# Fitting a nanobody to a globin's helices and loops

How does a binder cover a surface where oily side chains lie among charged ones? On this globin from Acidithiobacillales, the helices display leucine, isoleucine and methionine alongside arginine and glutamate, and the neighbouring loops add more charge. Shielding hydrocarbon from water generally pays, whereas burying a polar group without a partner carries a cost.

Target sequence: MEQVSPPKRRLEPLCEKITLPVIRAVVDDFYNRIQHHPTLAEPFSIVQDWELHKDRLVHYWWTVSGGLPYKDYRYALGDKHAPLGITHSLVDDWLALFHETMLDHMDADMARRWHGMAAGIGESLRLMFAPR

Starting nanobody (VHH) sequence: EVQLVESGGGVVQPGRSLRLSCAASGFTFEFFYDHWVRQAPGKGLEWIGNIDYDGFENYNPSLKSLVTISRDDSTNTLYLQMNSLRAEDTAIYYCARITIIEDDDGNFHYKGSWGKGTLVTVSS

Backbone model:
Amino acid sequence: MEQVSPPKRRLEPLCEKITLPVIRAVVDDFYNRIQHHPTLAEPFSIVQDWELHKDRLVHYWWTVSGGLPYKDYRYALGDKHAPLGITHSLVDDWLALFHETMLDHMDADMARRWHGMAAGIGESLRLMFAPR
Amino acid sequence: EVQLVESGGGVVQPGRSLRLSCAASGFTFEFFYDHWVRQAPGKGLEWIGNIDYDGFENYNPSLKSLVTISRDDSTNTLYLQMNSLRAEDTAIYYCARITIIEDDDGNFHYKGSWGKGTLVTVSS
Repeated sequence: MEQVSPPKRRLEPLCEKITLPVIRAVVDDFYNRIQHHPTLAEPFSIVQDWELHKDRLVHYWWTVSGGLPYKDYRYALGDKHAPLGITHSLVDDWLALFHETMLDHMDADMARRWHGMAAGIGESLRLMFAPR
Repeated sequence: EVQLVESGGGVVQPGRSLRLSCAASGFTFEFFYDHWVRQAPGKGLEWIGNIDYDGFENYNPSLKSLVTISRDDSTNTLYLQMNSLRAEDTAIYYCARITIIEDDDGNFHYKGSWGKGTLVTVSS
């Protein structure tokens, strides 16, 4: 029996529509909001270098949304989230705050598209740290 | 739509090694995360590790010295190598793929696909 690898369908490059400056603005704003958020601030209080963290996440979202890598760094989803004590309700709060932040920087259609991508990342986090 | 089929389970003696396979078929998008998860009798799900679309591996810290995850993108097959098996490693082992998808309106969603599992029994 002959096995053929299925073709991978490319996602539309969202990064070209959002742009890197806007991704940076959203990431900067979002992680500032996290530090003061009623439920998200405490888990993230262990972050020691917020500027480095934000810079790495800007690159992460740029590449996940279709951009060419410009840093010699790859964000490790598991390593960075292991000490946070992630729960389903924290993922819910994280996604909601991210969406609210996006809406302050872009139109609702683009925010919905980026938020949908982020929801997929959230599902991996739920499986990694809070399997049902 | 992706379909996942695990294989390689069976009865194995303590101290031995075993490699499980997860063959993926069907349509997939380029951003996906492949996970191995297990469920021991009477217990909840335990995450073993994953490998992302870029080949980066993450492991459950309690298991990382015993397991290795790899993926052959040319055959779309995910692997779990388990070493020094113990009775507590008896479980149904599942693979799962979380894929970011784009619908006809250009909205991004996710889809989770799970295999039916393969039983590993570690027994004298």

All structures and binding changes here are computed predictions, not observations. Numbering runs sequentially along each chain, without an antibody scheme. Each round mutates the nanobody and compares the result with the parent, the best design so far. CDR1, CDR2 and CDR3 are its variable loops.

## CDR1 and its neighbours at the helical face

The binder's Y33, in CDR1, hydrogen-bonds to target Y60 and rests against I121. Is Y33→R a favourable change?

No, it is predicted to be strongly unfavourable, and the parent stays. The variant cannot be placed reliably on the target, so its contacts are unknown. A positive charge probably sits poorly beside the hydrocarbon of target I121.

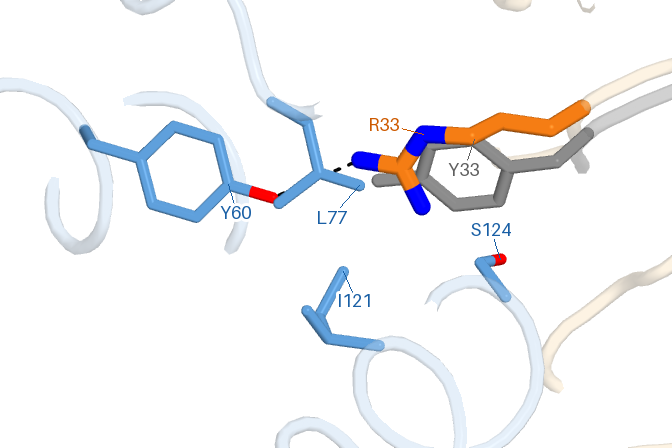
Y33→R is shown with the old side chain in gray, the new one in orange, and target Y60, L77, I121 and S124 in blue. These views use one predicted model apiece and draw its polar contacts as dashes; a bond that most other predictions lack is treated as absent in the text.

In CDR2, Y53 grazes target V64. In CDR3, E102 hydrogen-bonds to the backbone of target E12, close to that residue's own negative charge. How does Y53→F/E102→M alter the interaction?

The predicted interaction is greatly diminished, and neither mutation is kept. No dependable binding geometry emerges. Losing the hydrogen bond may cost more than relieving the repulsion gains, but the missing tyrosine hydroxyl could also matter.

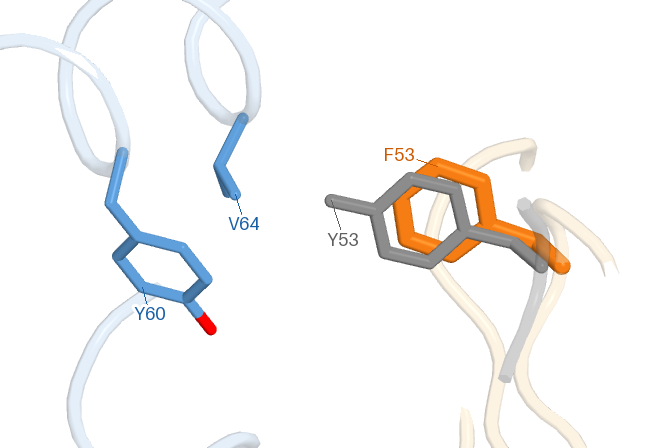
Y53→F is overlaid on the parent's pose beside target Y60 and V64.

CDR1's T28 touches target K8 and forms a backbone hydrogen bond with R9. CDR3's Y110 covers target A119, G120 and E123, hydrogen-bonding to the glutamate. Does T28→Y/Y110→I favour binding or disfavour it?

It strongly disfavours predicted binding, and the parent stands. The variant's placement is uncertain. Isoleucine offers neither a flat ring to lie over the helix nor a hydroxyl for target E123, a plausible cause, although the added bulk at binder position 28 cannot be excluded.

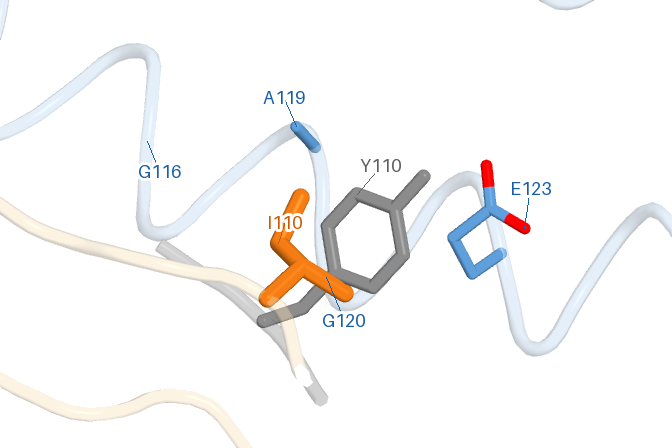
Y110→I appears with target G116, A119, G120 and E123.

H35, in CDR1, hydrogen-bonds to target S124 and leans on L127, while CDR3's D105 only brushes target R113. Could H35→V/D105→E be a favourable change?

No, the computed effect is highly unfavourable, and both mutations are dropped. There is no trustworthy pose to inspect. Valine's inability to hydrogen-bond to target S124 makes it the likelier culprit, though the pair leaves this unproven.

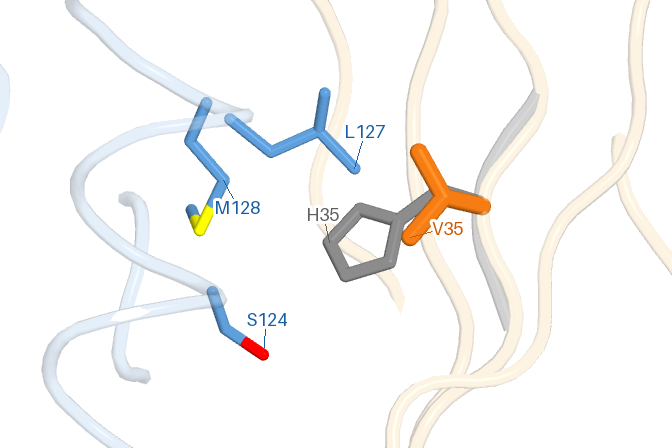
H35→V is laid onto the parent's pose with target S124, L127 and M128.

## CDR2 and the surrounding contacts

Binder Y33 meets target Y60 and I121, and N50, in CDR2, scarcely reaches target M128. What does Y33→I/N50→Y do to the interaction?

The modelled interaction is greatly enhanced, and this variant becomes the parent. Y50 lies against target L77 and M128 and hydrogen-bonds to the L77 backbone. I33 makes only light contact with target L77, I121 and S124. The new tyrosine seems well suited to nonpolar side chains beside an available backbone group, but the credit belongs to the pair.

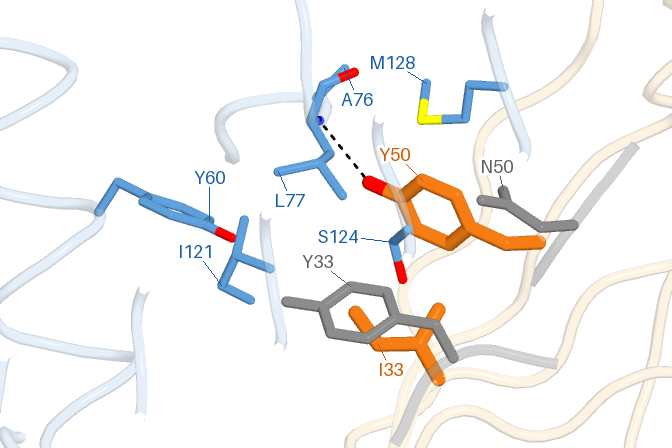
Y33→I/N50→Y is shown among target Y60, A76, L77, I121, S124 and M128.

Binder Y50 now spans target L77 and M128, while CDR3's F108 nestles among target L11, L14, R113, G116 and M117. Does Y50→L/F108→L help binding or hinder it?

It hinders predicted binding, so the parent keeps both rings. L50 retains target M128 but loses L77, and L108 holds only target R113. Elsewhere, binder N58 gains contact with target G78, and binder I98 with target G120. Hydrophobicity alone appears insufficient at one or both mutated positions, where leucine lacks a ring's reach.

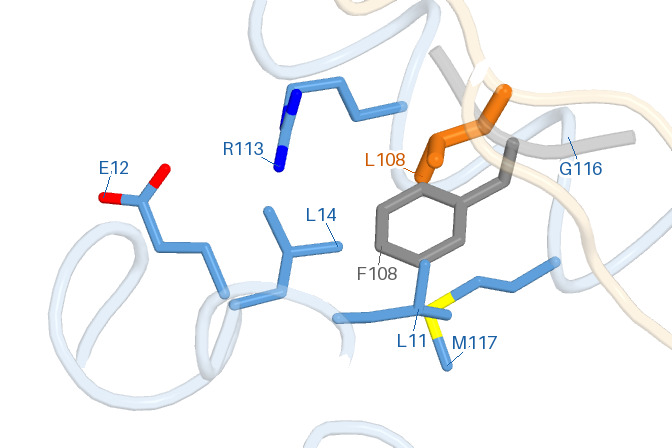
F108→L is drawn with target L11, E12, L14, R113, G116 and M117.

CDR2's Y53 skims target T63 and V64, and CDR3's N107 hydrogen-bonds to target R112. Is Y53→I/N107→G favourable for binding?

Yes, it is predicted to be favourable, and both mutations are carried forward. I53 touches target K8 and bonds to it through the binder's backbone, while G107 only grazes target R112 and R113. Binder D54 gains a salt bridge to target R9, and binder E30 and I98 reach target M117 and G120 respectively, although binder F56 leaves target A76. Smaller residues may let the loops settle better, with neither mutation's share isolated.

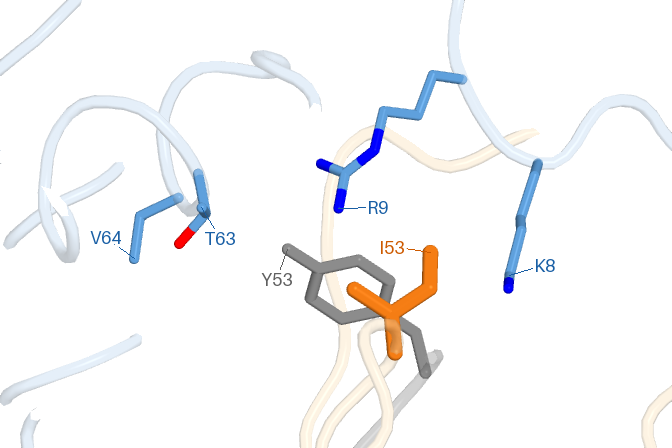
Y53→I is seen with target K8, R9, T63 and V64.

## The CDR3 tip and nearby aromatic rings

In CDR3, D105 now forms a salt bridge with target R112, and the G106 backbone hydrogen-bonds to target R113. How does D105→Q/G106→L change the interaction?

It leaves the computed interaction about the same, and the parent is retained. Q105 has no lasting partner, and L106 just brushes target R112. Binder E30 and F31 lose target M117 and T63 respectively, but binder E102 gains a salt bridge to target R113. One ion pair may be standing in for another.

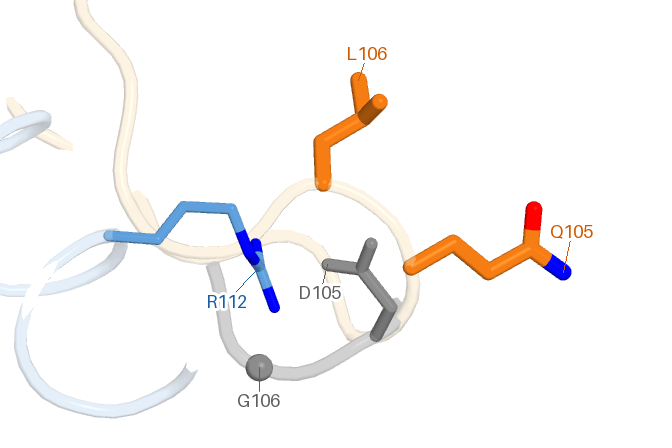
D105→Q/G106→L is shown near target R112, with the parent laid onto the variant's pose.

CDR1's F31 sits against target T63, V64 and I121, and CDR3's F108 against target L14, R113, G116 and M117. Does F31→K/F108→Y favour or disfavour binding?

It heavily disfavours binding in the prediction and is discarded. The binder shifts, leaving K31 against target M117, while Y108 keeps the old ring's partners except L14. Binder I98 replaces binder V37 against target L127, and binder E30 and H35 lose target M117 and M128 respectively. Trading a ring for a charge at a largely nonpolar patch is a likely cause, though this round cannot separate the mutations.

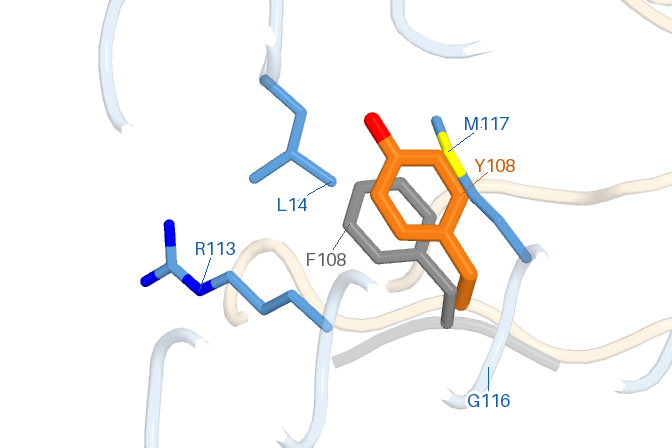
F108→Y appears beside target L14, R113, G116 and M117.

F56, in CDR2, rests on target loop residues P69 and R74. Would F56→V be a favourable change?

Yes, the predicted change is favourable, and V56 joins the parent. It keeps target R74 and exchanges P69 for A76, suggesting that a compact side chain fits this loop better. However, binder F31 and I98 lose target T63 and G120 respectively, and binder G106 loses its hydrogen bond to target R113, so the contacts do not fully explain the gain.

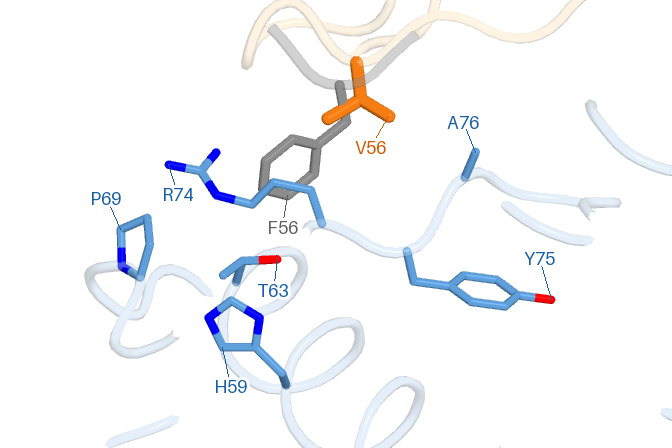
F56→V is pictured with target H59, T63, P69, R74, Y75 and A76.

Binder I33 lightly touches target Y60, L77, I121 and S124, and binder F108 covers target R113, G116 and M117. How does I33→F/F108→Y affect the interaction?

The modelled interaction is essentially unaltered, and the parent stays. F33 fits more closely against target L77, I121 and S124, and Y108 adds target L14, but binder F31 loses target I121, perhaps cancelling the gains. Since Y108 is tolerated here, F31→K becomes the stronger suspect in the earlier pairing.

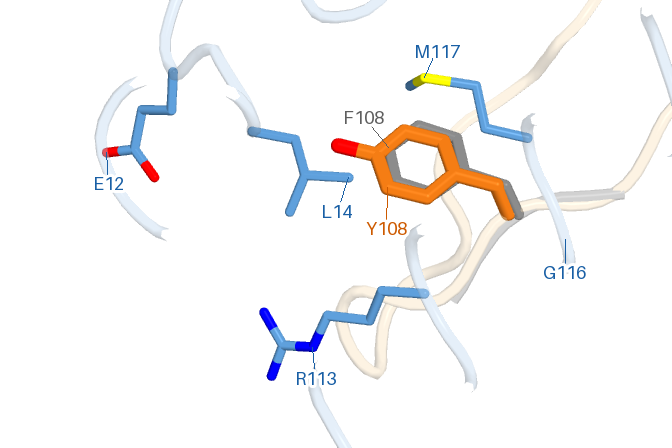
F108→Y is shown with target E12, L14, R113, G116 and M117.

## The rim and centre of the interface

CDR1's T28 now hardly reaches target K8, and CDR2's E57 only skims target A76. Does T28→M/E57→W favour binding or disfavour it?

Neither, it seems: predicted binding is about the same, and the pair is not adopted. M28 finds no stable contact and W57 still only skims target A76, although binder I98 regains target G120. Extra bulk probably achieves little where it meets so little target surface.

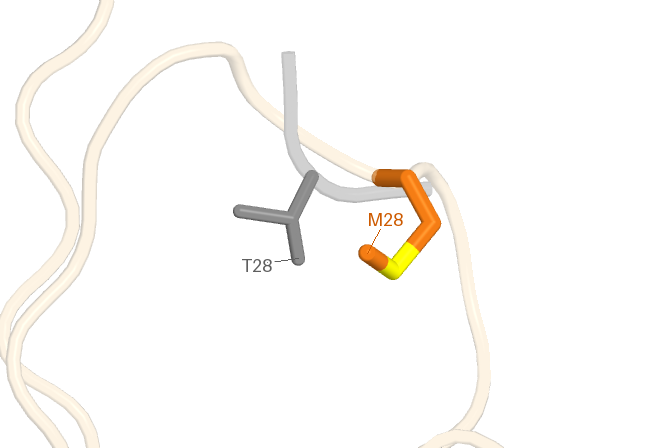
T28→M is shown with no target residue near enough to draw.

In CDR3, I100 fits against target M117, G120 and I121, and D105 pairs with target R112. Is I100→R/D105→W a favourable change?

No, it is computed to be very unfavourable, and the parent is unchanged. No reliable complex is obtained. Because the D105 salt bridge was given up earlier without evident harm, suspicion falls on arginine entering a hydrophobic patch, though the bulky tryptophan may contribute.

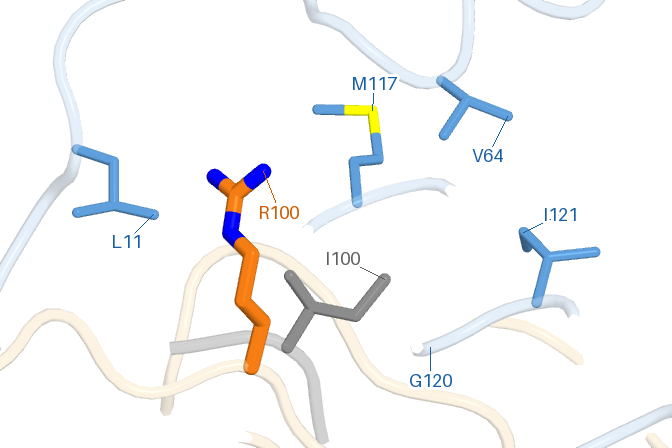
I100→R is drawn among target L11, V64, M117, G120 and I121.

In CDR2, Y50 and N58 both hydrogen-bond to the backbone of target L77. The tyrosine also contacts target L77 and M128, and the asparagine target A76. How does Y50→N/N58→S alter the interaction?

The predicted interaction is diminished, and neither mutation is kept. N50 scarcely reaches target S124 and M128, while S58 bonds to the backbone of target G78. Binder D52 and Y59 gain hydrogen bonds and I33 moves against target S124, but binder F31 loses target V64 and I121, and binder V37 loses target L127. The new polar contacts apparently cannot repay the lost nonpolar ones. This fits a useful role for Y50, without isolating it.

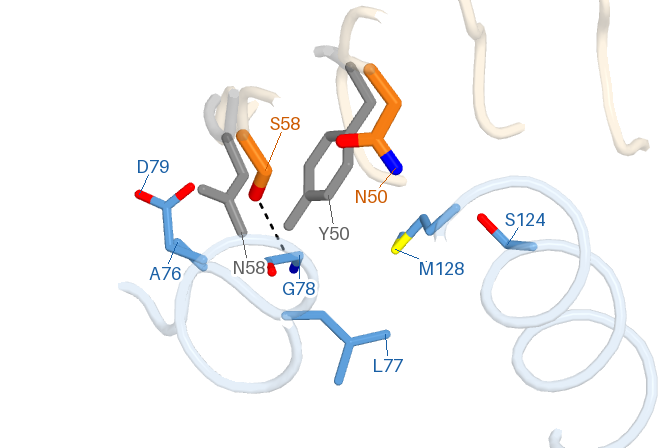
Y50→N/N58→S appears with target A76, L77, G78, D79, S124 and M128.

CDR1's I33 sits loosely among target Y60, L77, I121 and S124. Does I33→E help binding or hinder it?

It severely hinders predicted binding, so I33 stays. E33 hydrogen-bonds to target S124, while binder H35 loses its bond to that serine. Binder N58 gains contact with target G78 but loses its bond to target L77. With arginine also faring badly here, the likely problem is burying a charge of either sign.

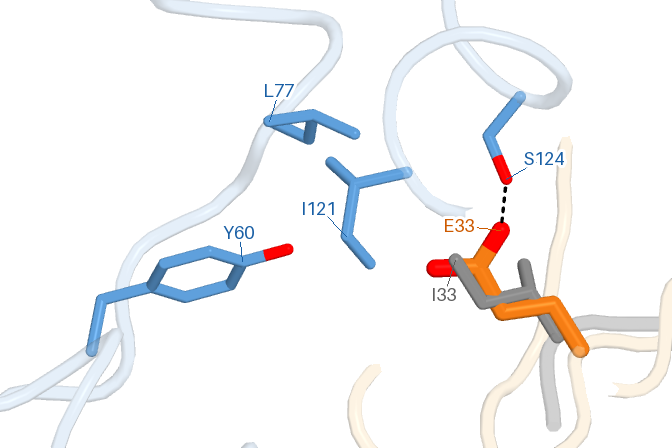
I33→E is shown with target Y60, L77, I121 and S124.

## The whole interface

The best design overall carries Y33→I/N50→Y/Y53→I/F56→V/N107→G. It is predicted to bind far better than the start, and its interface is modelled with confidence.

Final sequence: EVQLVESGGGVVQPGRSLRLSCAASGFTFEFFIDHWVRQAPGKGLEWIGYIDIDGVENYNPSLKSLVTISRDDSTNTLYLQMNSLRAEDTAIYYCARITIIEDDDGGFHYKGSWGKGTLVTVSS

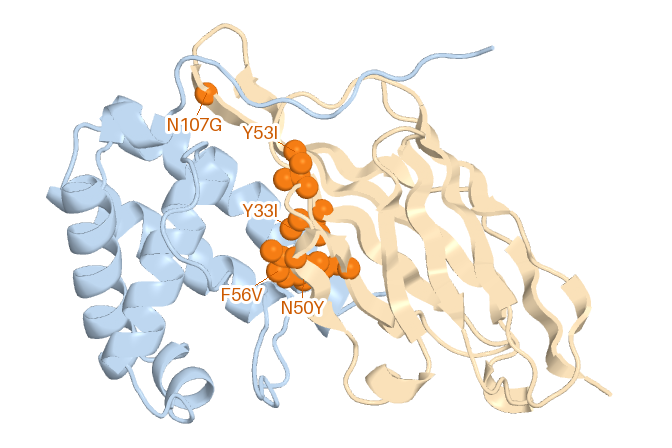
The final complex shows the target in pale blue and the binder in pale orange, with side chains that differ from the start as orange spheres.

The predictions favour a largely nonpolar centre with well-placed hydrogen bonds. Binder F31 and I100 supply hydrophobic side chains for the patch around target V64, M117 and I121. Aromatic rings at binder positions 108 and 110 lie over target G116 and G120, with phenylalanine or apparently tyrosine serving at 108. Three binder residues combine ring contact with a hydrogen bond: H35 to target S124, Y50 to the target L77 backbone, and Y110 to target E123. Support for these preferences comes from paired mutations. The binder's framework adds V37, W47 and W114 around target L127, and L45 against target P131 and R132, none of them varied here.

Toward the rim, the predictions favour compact valine over phenylalanine at binder position 56, with N58 nearby bonding to the target's loop backbone, and I53 together with G107. The binder's D105 salt bridge appears replaceable, and added bulk at 28 and 57 brings no predicted benefit. They argue against stripping away the central rings and their hydrogen bonds, and against placing charge on the nonpolar surface, most clearly at binder position 33 and probably at 31 and 100 as well.